Side-chain changes in a minibinder against a cold shock domain

The starting design was a helical minibinder of 75 residues, modelled with its first helix lying across the strands of a cold shock domain-containing protein from a candidate division WOR-3 bacterium.

Target sequence: MTGKVKWFDTRKRYGYIAADDGNGDVFLHHSDIADETSQEFEPGQAVRFETSMTPYGRRALRVRPETPASGQT

Starting binder sequence: SQEEREIEQAISMVRAAVFSALADGDPELVRLAERKLKLLKAMRGQSAKVVRRQAEIYTDEIDRLKEEKKRAQQQ

The first helix met a largely aromatic surface that included the target's Trp7, Tyr14, Tyr16, Phe27 and His29, together with Tyr56 in a loop. Binder Glu34, on the second helix, also reached Tyr56, while Asp60 and Asp63 on the third formed salt bridges with target Lys12 and Arg11, respectively. All structures, and all gains, losses and neutral effects, were estimated by computation rather than measured.

1. The first mutant, M13E, replaced a binder methionine that rested against target Trp7. Predicted binding was essentially unchanged from the starting design. Glutamate kept the contact, suggesting that its methylene groups could stand in for methionine beside the indole ring.

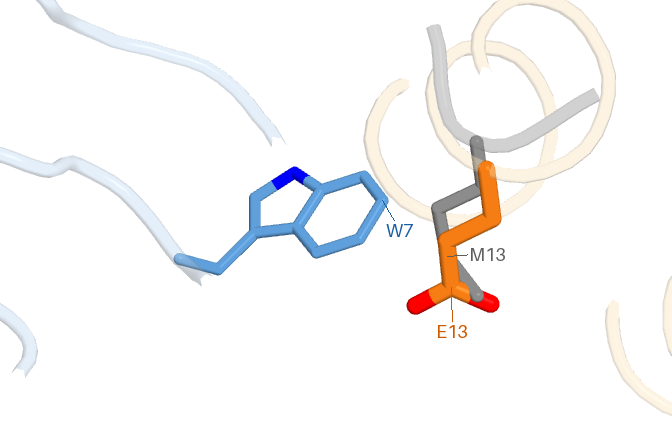
The M13E change beside target Trp7, with the old side chain in gray, the new one in orange and the target in blue. Only one of the repeated predictions is pictured each time, with dashes for its possible hydrogen bonds; the text goes by what most predictions agree on, which may be fewer bonds.

2. F19I altered binder Phe19, which touched target Phe27, Thr54, Tyr56, Gly57 and Arg59. By the model's reckoning, this mutant bound about as well as the best design so far. Isoleucine reached only Phe27 and Tyr56, so the ring's wider contacts apparently offered little net benefit.

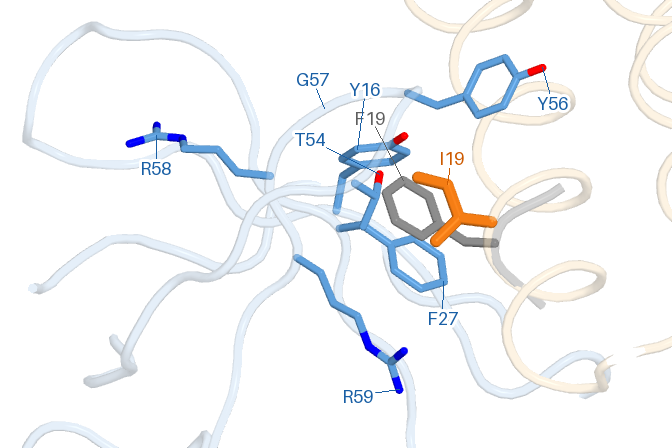
The F19I change among target residues including Phe27, Thr54, Tyr56 and Arg59.

3. V30A shortened a residue on the binder's second helix that had no consistent contact with the target. The estimate was that binding stayed much the same. Alanine made no lasting contact either, which probably explained the indifference.

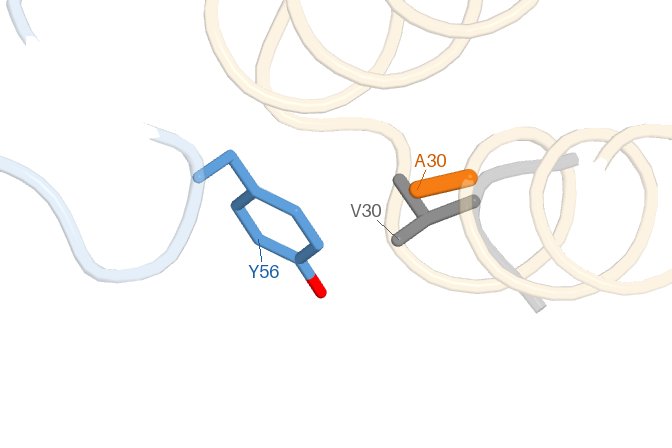
The V30A change, shown with target Tyr56.

4. E34K reversed the charge of binder Glu34, which lay against target Tyr56 and hydrogen-bonded to it. In this model, the mutant appeared no better or worse at binding. Lysine preserved both interactions, although binder Met13 lost touch with target Trp7. A long polar side chain of either charge seemed acceptable, consistent with a tyrosine hydroxyl's ability to donate and accept hydrogen bonds.

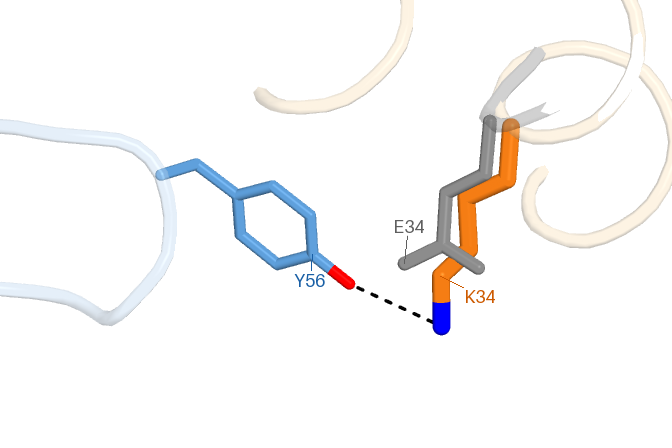
The E34K change beside target Tyr56.

5. S12T added a methyl group to binder Ser12, which contacted target Tyr16. Carrying it, the binder was predicted to be little different from the best design so far. Threonine kept that contact and found no others, presumably because it reaches scarcely farther than serine.

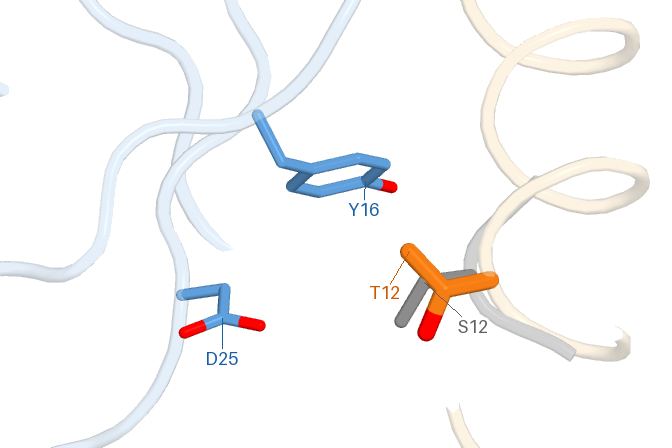
The S12T change with target Tyr16 and Asp25.

6. S20R put a long, positive side chain in place of binder Ser20, which sat against target Tyr14. Given this change, the mutant was expected roughly to equal the best design so far. Arginine retained Tyr14 but approached the like charge of target Lys12. Binder Ser12 gained a backbone hydrogen bond with target Tyr16, and binder Asp63 exchanged packing against Lys12 for a salt bridge. Binder Met13 and Ala23 lost their contacts with target Trp7 and His29, so gains and losses may have cancelled.

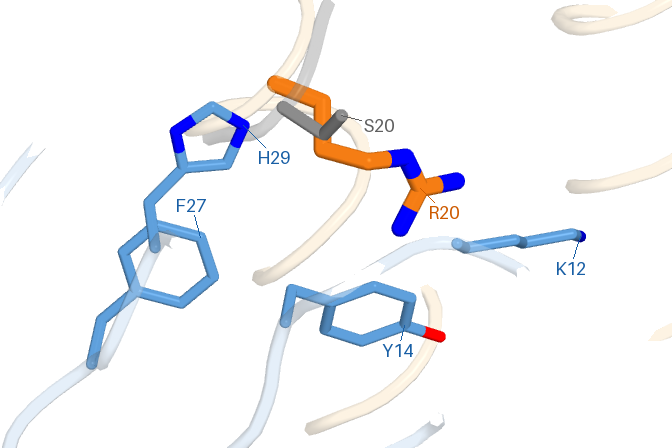
The S20R change with target Lys12, Tyr14, Phe27 and His29.

7. Q9Y replaced binder Gln9, which only grazed target Lys6. The computed result was no appreciable difference from the best design so far. Tyrosine settled against target Trp7, but this additional aromatic contact seemed to contribute little.

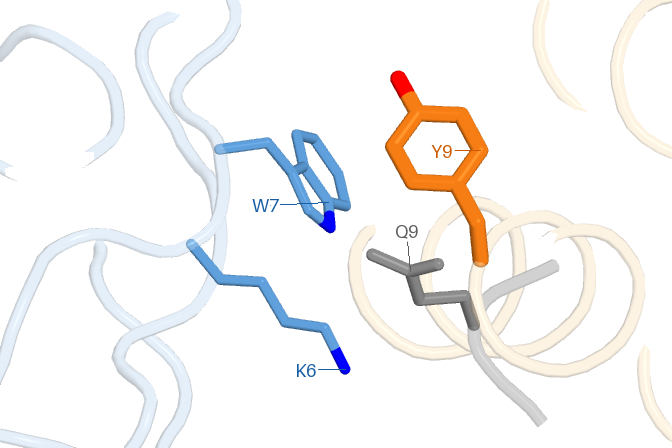
The Q9Y change with target Lys6 and Trp7.

8. F19N substituted a small amide for the binder ring that spanned target Phe27, Thr54, Tyr56, Gly57 and Arg59. The model rated this mutant a stronger binder than the best design so far, and the change was carried forward. Asparagine stayed against Phe27 and formed hydrogen bonds to target Tyr16 and Thr54. Since isoleucine had been neutral, the gain probably came from pairing with these hydroxyl-bearing residues rather than simply from removing the ring.

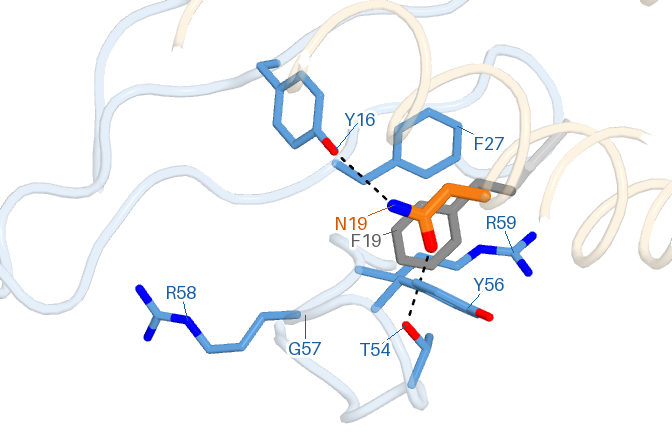
The F19N change among target residues including Tyr16, Phe27 and Thr54.

9. A23Q lengthened binder Ala23, which touched target His29. The prediction was that binding weakened relative to the F19N design. Glutamine kept the contact and added hydrogen bonds to target His29 and Ser31, so the contacts alone did not explain the loss. Desolvating and immobilising a longer side chain may have cost more than those bonds returned.

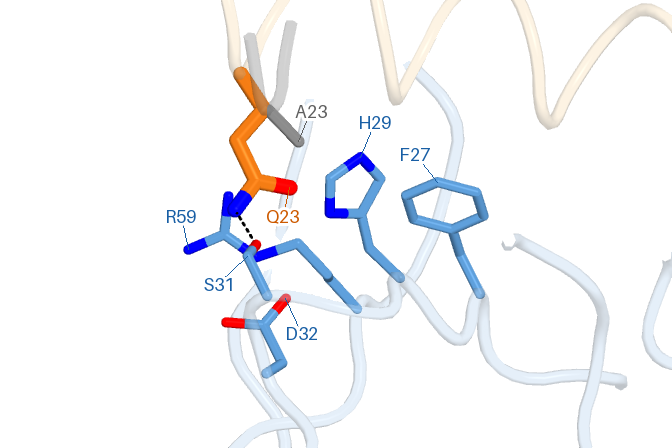
The A23Q change with target residues including His29 and Ser31.

10. S20F introduced an aromatic ring where binder Ser20 met target Tyr14. In the model, this left the binder far worse at binding than the best design so far. The mutant could not be placed reliably on the target. Crowding was a possible cause, although size alone was an incomplete explanation, since arginine had been tolerated before F19N.

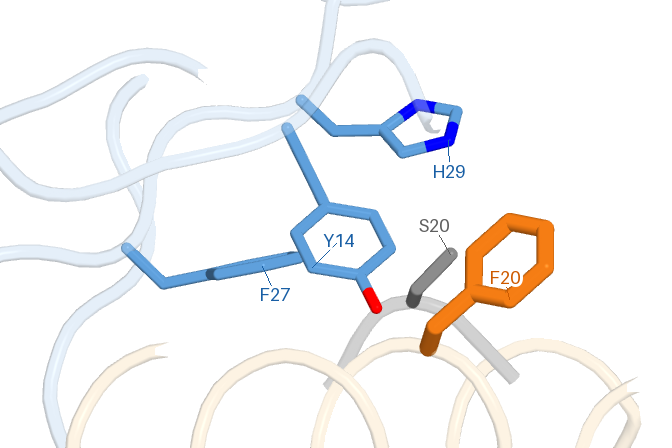
The S20F change with target Tyr14, Phe27 and His29.

11. N19P removed the binder asparagine that touched target Phe27 and hydrogen-bonded to Tyr16 and Thr54. With proline there, the binder was predicted to be much weaker than the best design so far. No dependable bound arrangement emerged. Proline lacks both the side-chain amide and a backbone NH, so it probably sacrificed those bonds while disturbing the main binding helix.

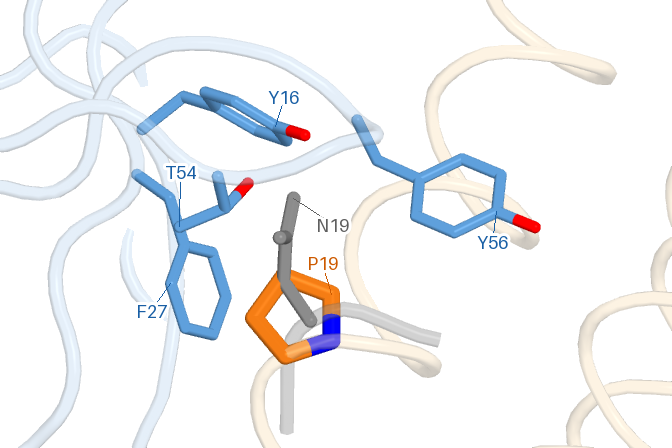
The N19P mutant laid onto the earlier design's pose, with target Tyr16, Phe27, Thr54 and Tyr56.

12. S20K placed lysine at binder Ser20, beside target Tyr14. This mutant was expected to fall far short of the best design so far. Its position on the target was uncertain, leaving no contacts to interpret. Arginine, also long and positive, had been neutral alongside binder Phe19, so the interface built around Asn19 may have been less able to accommodate a large neighbour.

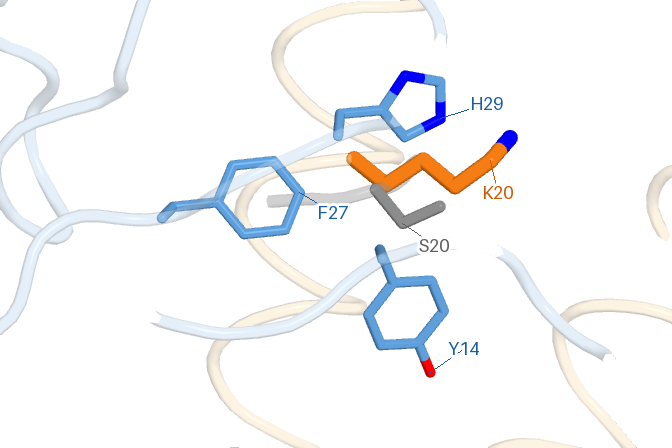
The S20K change with target Tyr14, Phe27 and His29.

13. S12Q extended binder Ser12, which by then only brushed target Tyr16. The computed outcome was a large improvement on the best design so far, and the change was retained alongside F19N. Glutamine lay against Tyr16 and hydrogen-bonded to target Trp7 and Asp25. Its amide can both accept from an indole NH and donate to a carboxylate, and its length probably reached partners that serine and threonine could not.

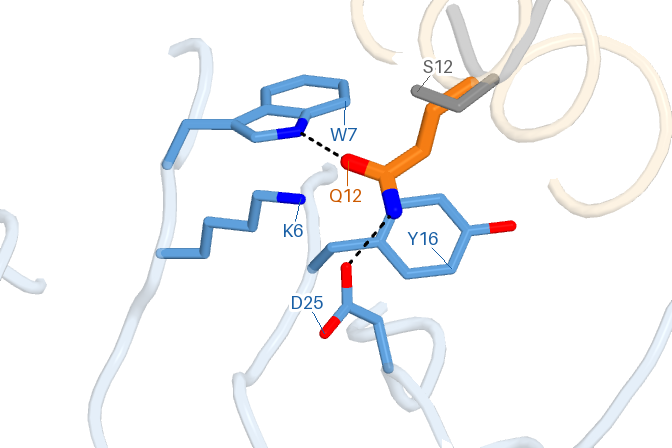
The S12Q change with target Lys6, Trp7, Tyr16 and Asp25.

14. A23Y placed a bulky ring where binder Ala23 met target His29. By the model's estimate, the mutant bound far more weakly than the best design so far. Tyrosine touched target His29, Ser31 and Arg59 and hydrogen-bonded to Ser31. As with glutamine, the added contacts did not account for the decline, but both results suggested a preference for a small residue.

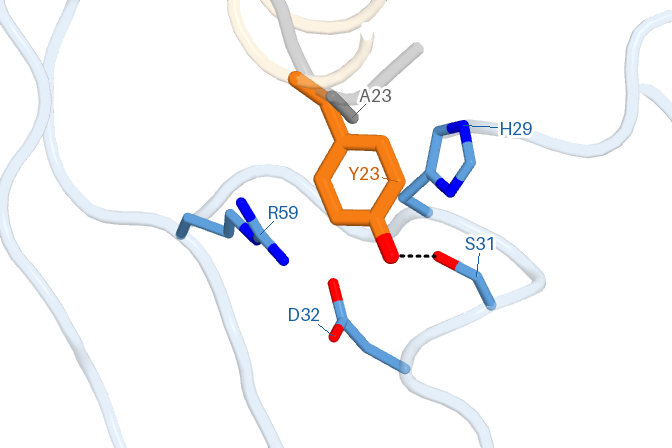
The A23Y change with target His29, Ser31, Asp32 and Arg59.

15. A16S added a hydroxyl to binder Ala16, which nestled among target Trp7, Tyr14, Tyr16 and Phe27. The change was predicted to weaken binding greatly. Serine kept all but Trp7, and binder Leu37 lost a contact with target Tyr56. Burying a polar group among aromatic rings without a hydrogen-bond partner was the likely penalty.

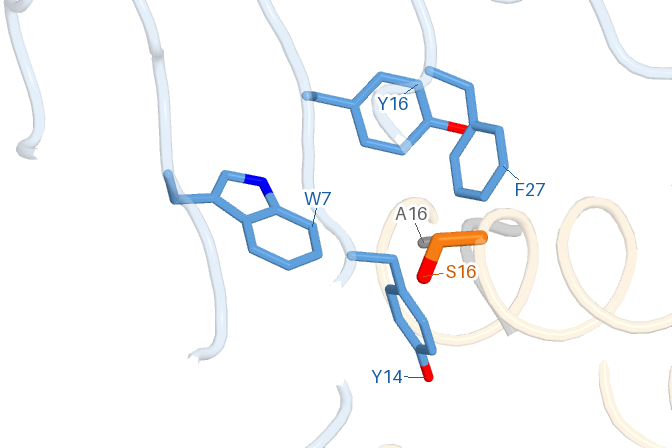
The A16S change among target Trp7, Tyr14, Tyr16 and Phe27.

16. A16V enlarged the same binder alanine within that aromatic cluster. As modelled, the mutant appeared much worse at binding than the best design so far. No trustworthy complex was obtained. Branched valine probably overfilled the site and suited the helix less well. Together with serine, it pointed to a need for something both small and nonpolar.

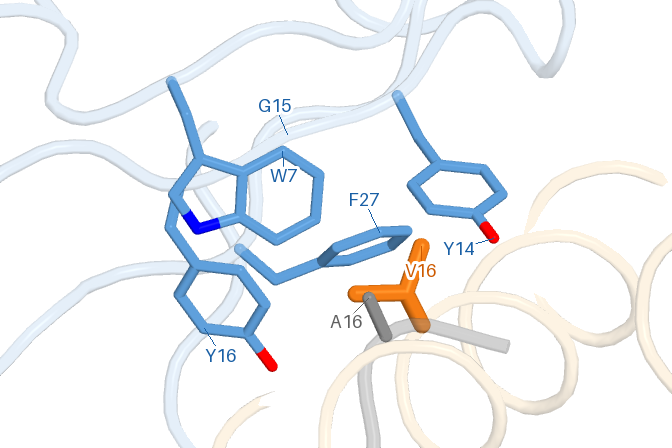
The A16V change among target Trp7, Tyr14, Gly15, Tyr16 and Phe27.

17. L22F replaced binder Leu22, which leaned on target Tyr56. Carrying phenylalanine, the binder was predicted to be about level with the best design so far, and the change was not kept. The ring contacted target Thr54, Pro55 and Tyr56, and binder Val30 also reached Tyr56. However, binder Arg15 and Leu37 lost Tyr56, and Asn19 lost its hydrogen bond to Thr54, suggesting an even trade around this target loop.

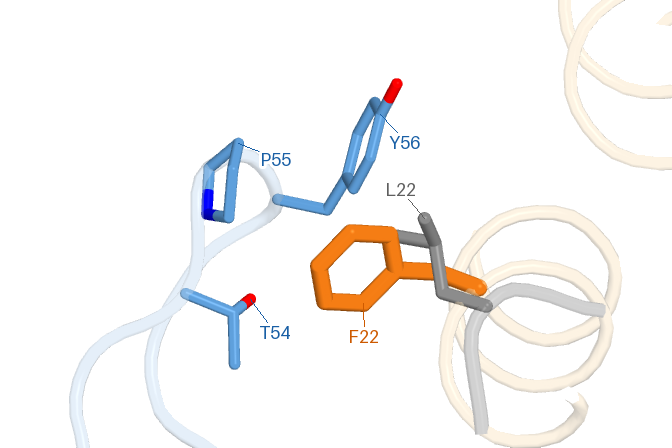
The L22F change with target Thr54, Pro55 and Tyr56.

The best design overall combined S12Q and F19N and was predicted to bind far better than the starting design, with a confidently modelled interface.

Final binder sequence: SQEEREIEQAIQMVRAAVNSALADGDPELVRLAERKLKLLKAMRGQSAKVVRRQAEIYTDEIDRLKEEKKRAQQQ

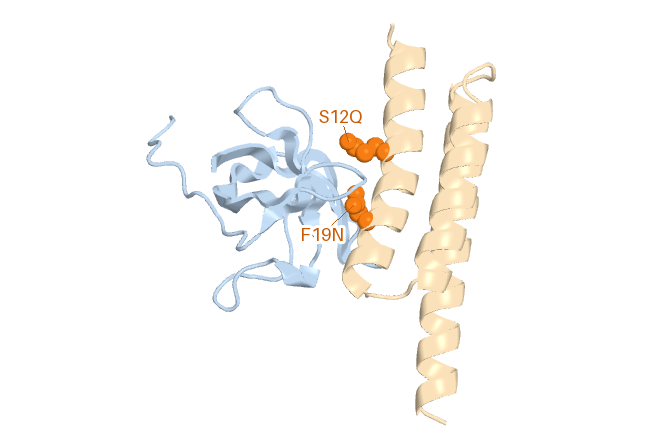
The whole final complex, with the target in pale blue, the binder in pale orange and the S12Q and F19N side chains as orange spheres.

The predictions favored a binder helix that set small residues against the target's aromatic face and amides within reach of its polar groups. At the centre, binder Ala16 fitted among target Trp7, Tyr14, Tyr16 and Phe27. On either side, binder Gln12 bonded to target Trp7 and Asp25, and binder Asn19 to target Tyr16 and Thr54. The binder's Arg15, Val18, Leu22, Glu34 and Leu37 surrounded target Tyr56, while its Asp60 paired with target Lys12. Binder positions 9, 13, 22, 30 and 34 each tolerated the one alternative tried.

The predictions argued against a polar or branched residue at binder position 16, proline at 19, and enlargement of Ala23. With Asn19 present, they also favored serine at 20 over phenylalanine or lysine. Additional contacts alone were a poor guide, since even new hydrogen bonds accompanied weaker predicted binding at position 23.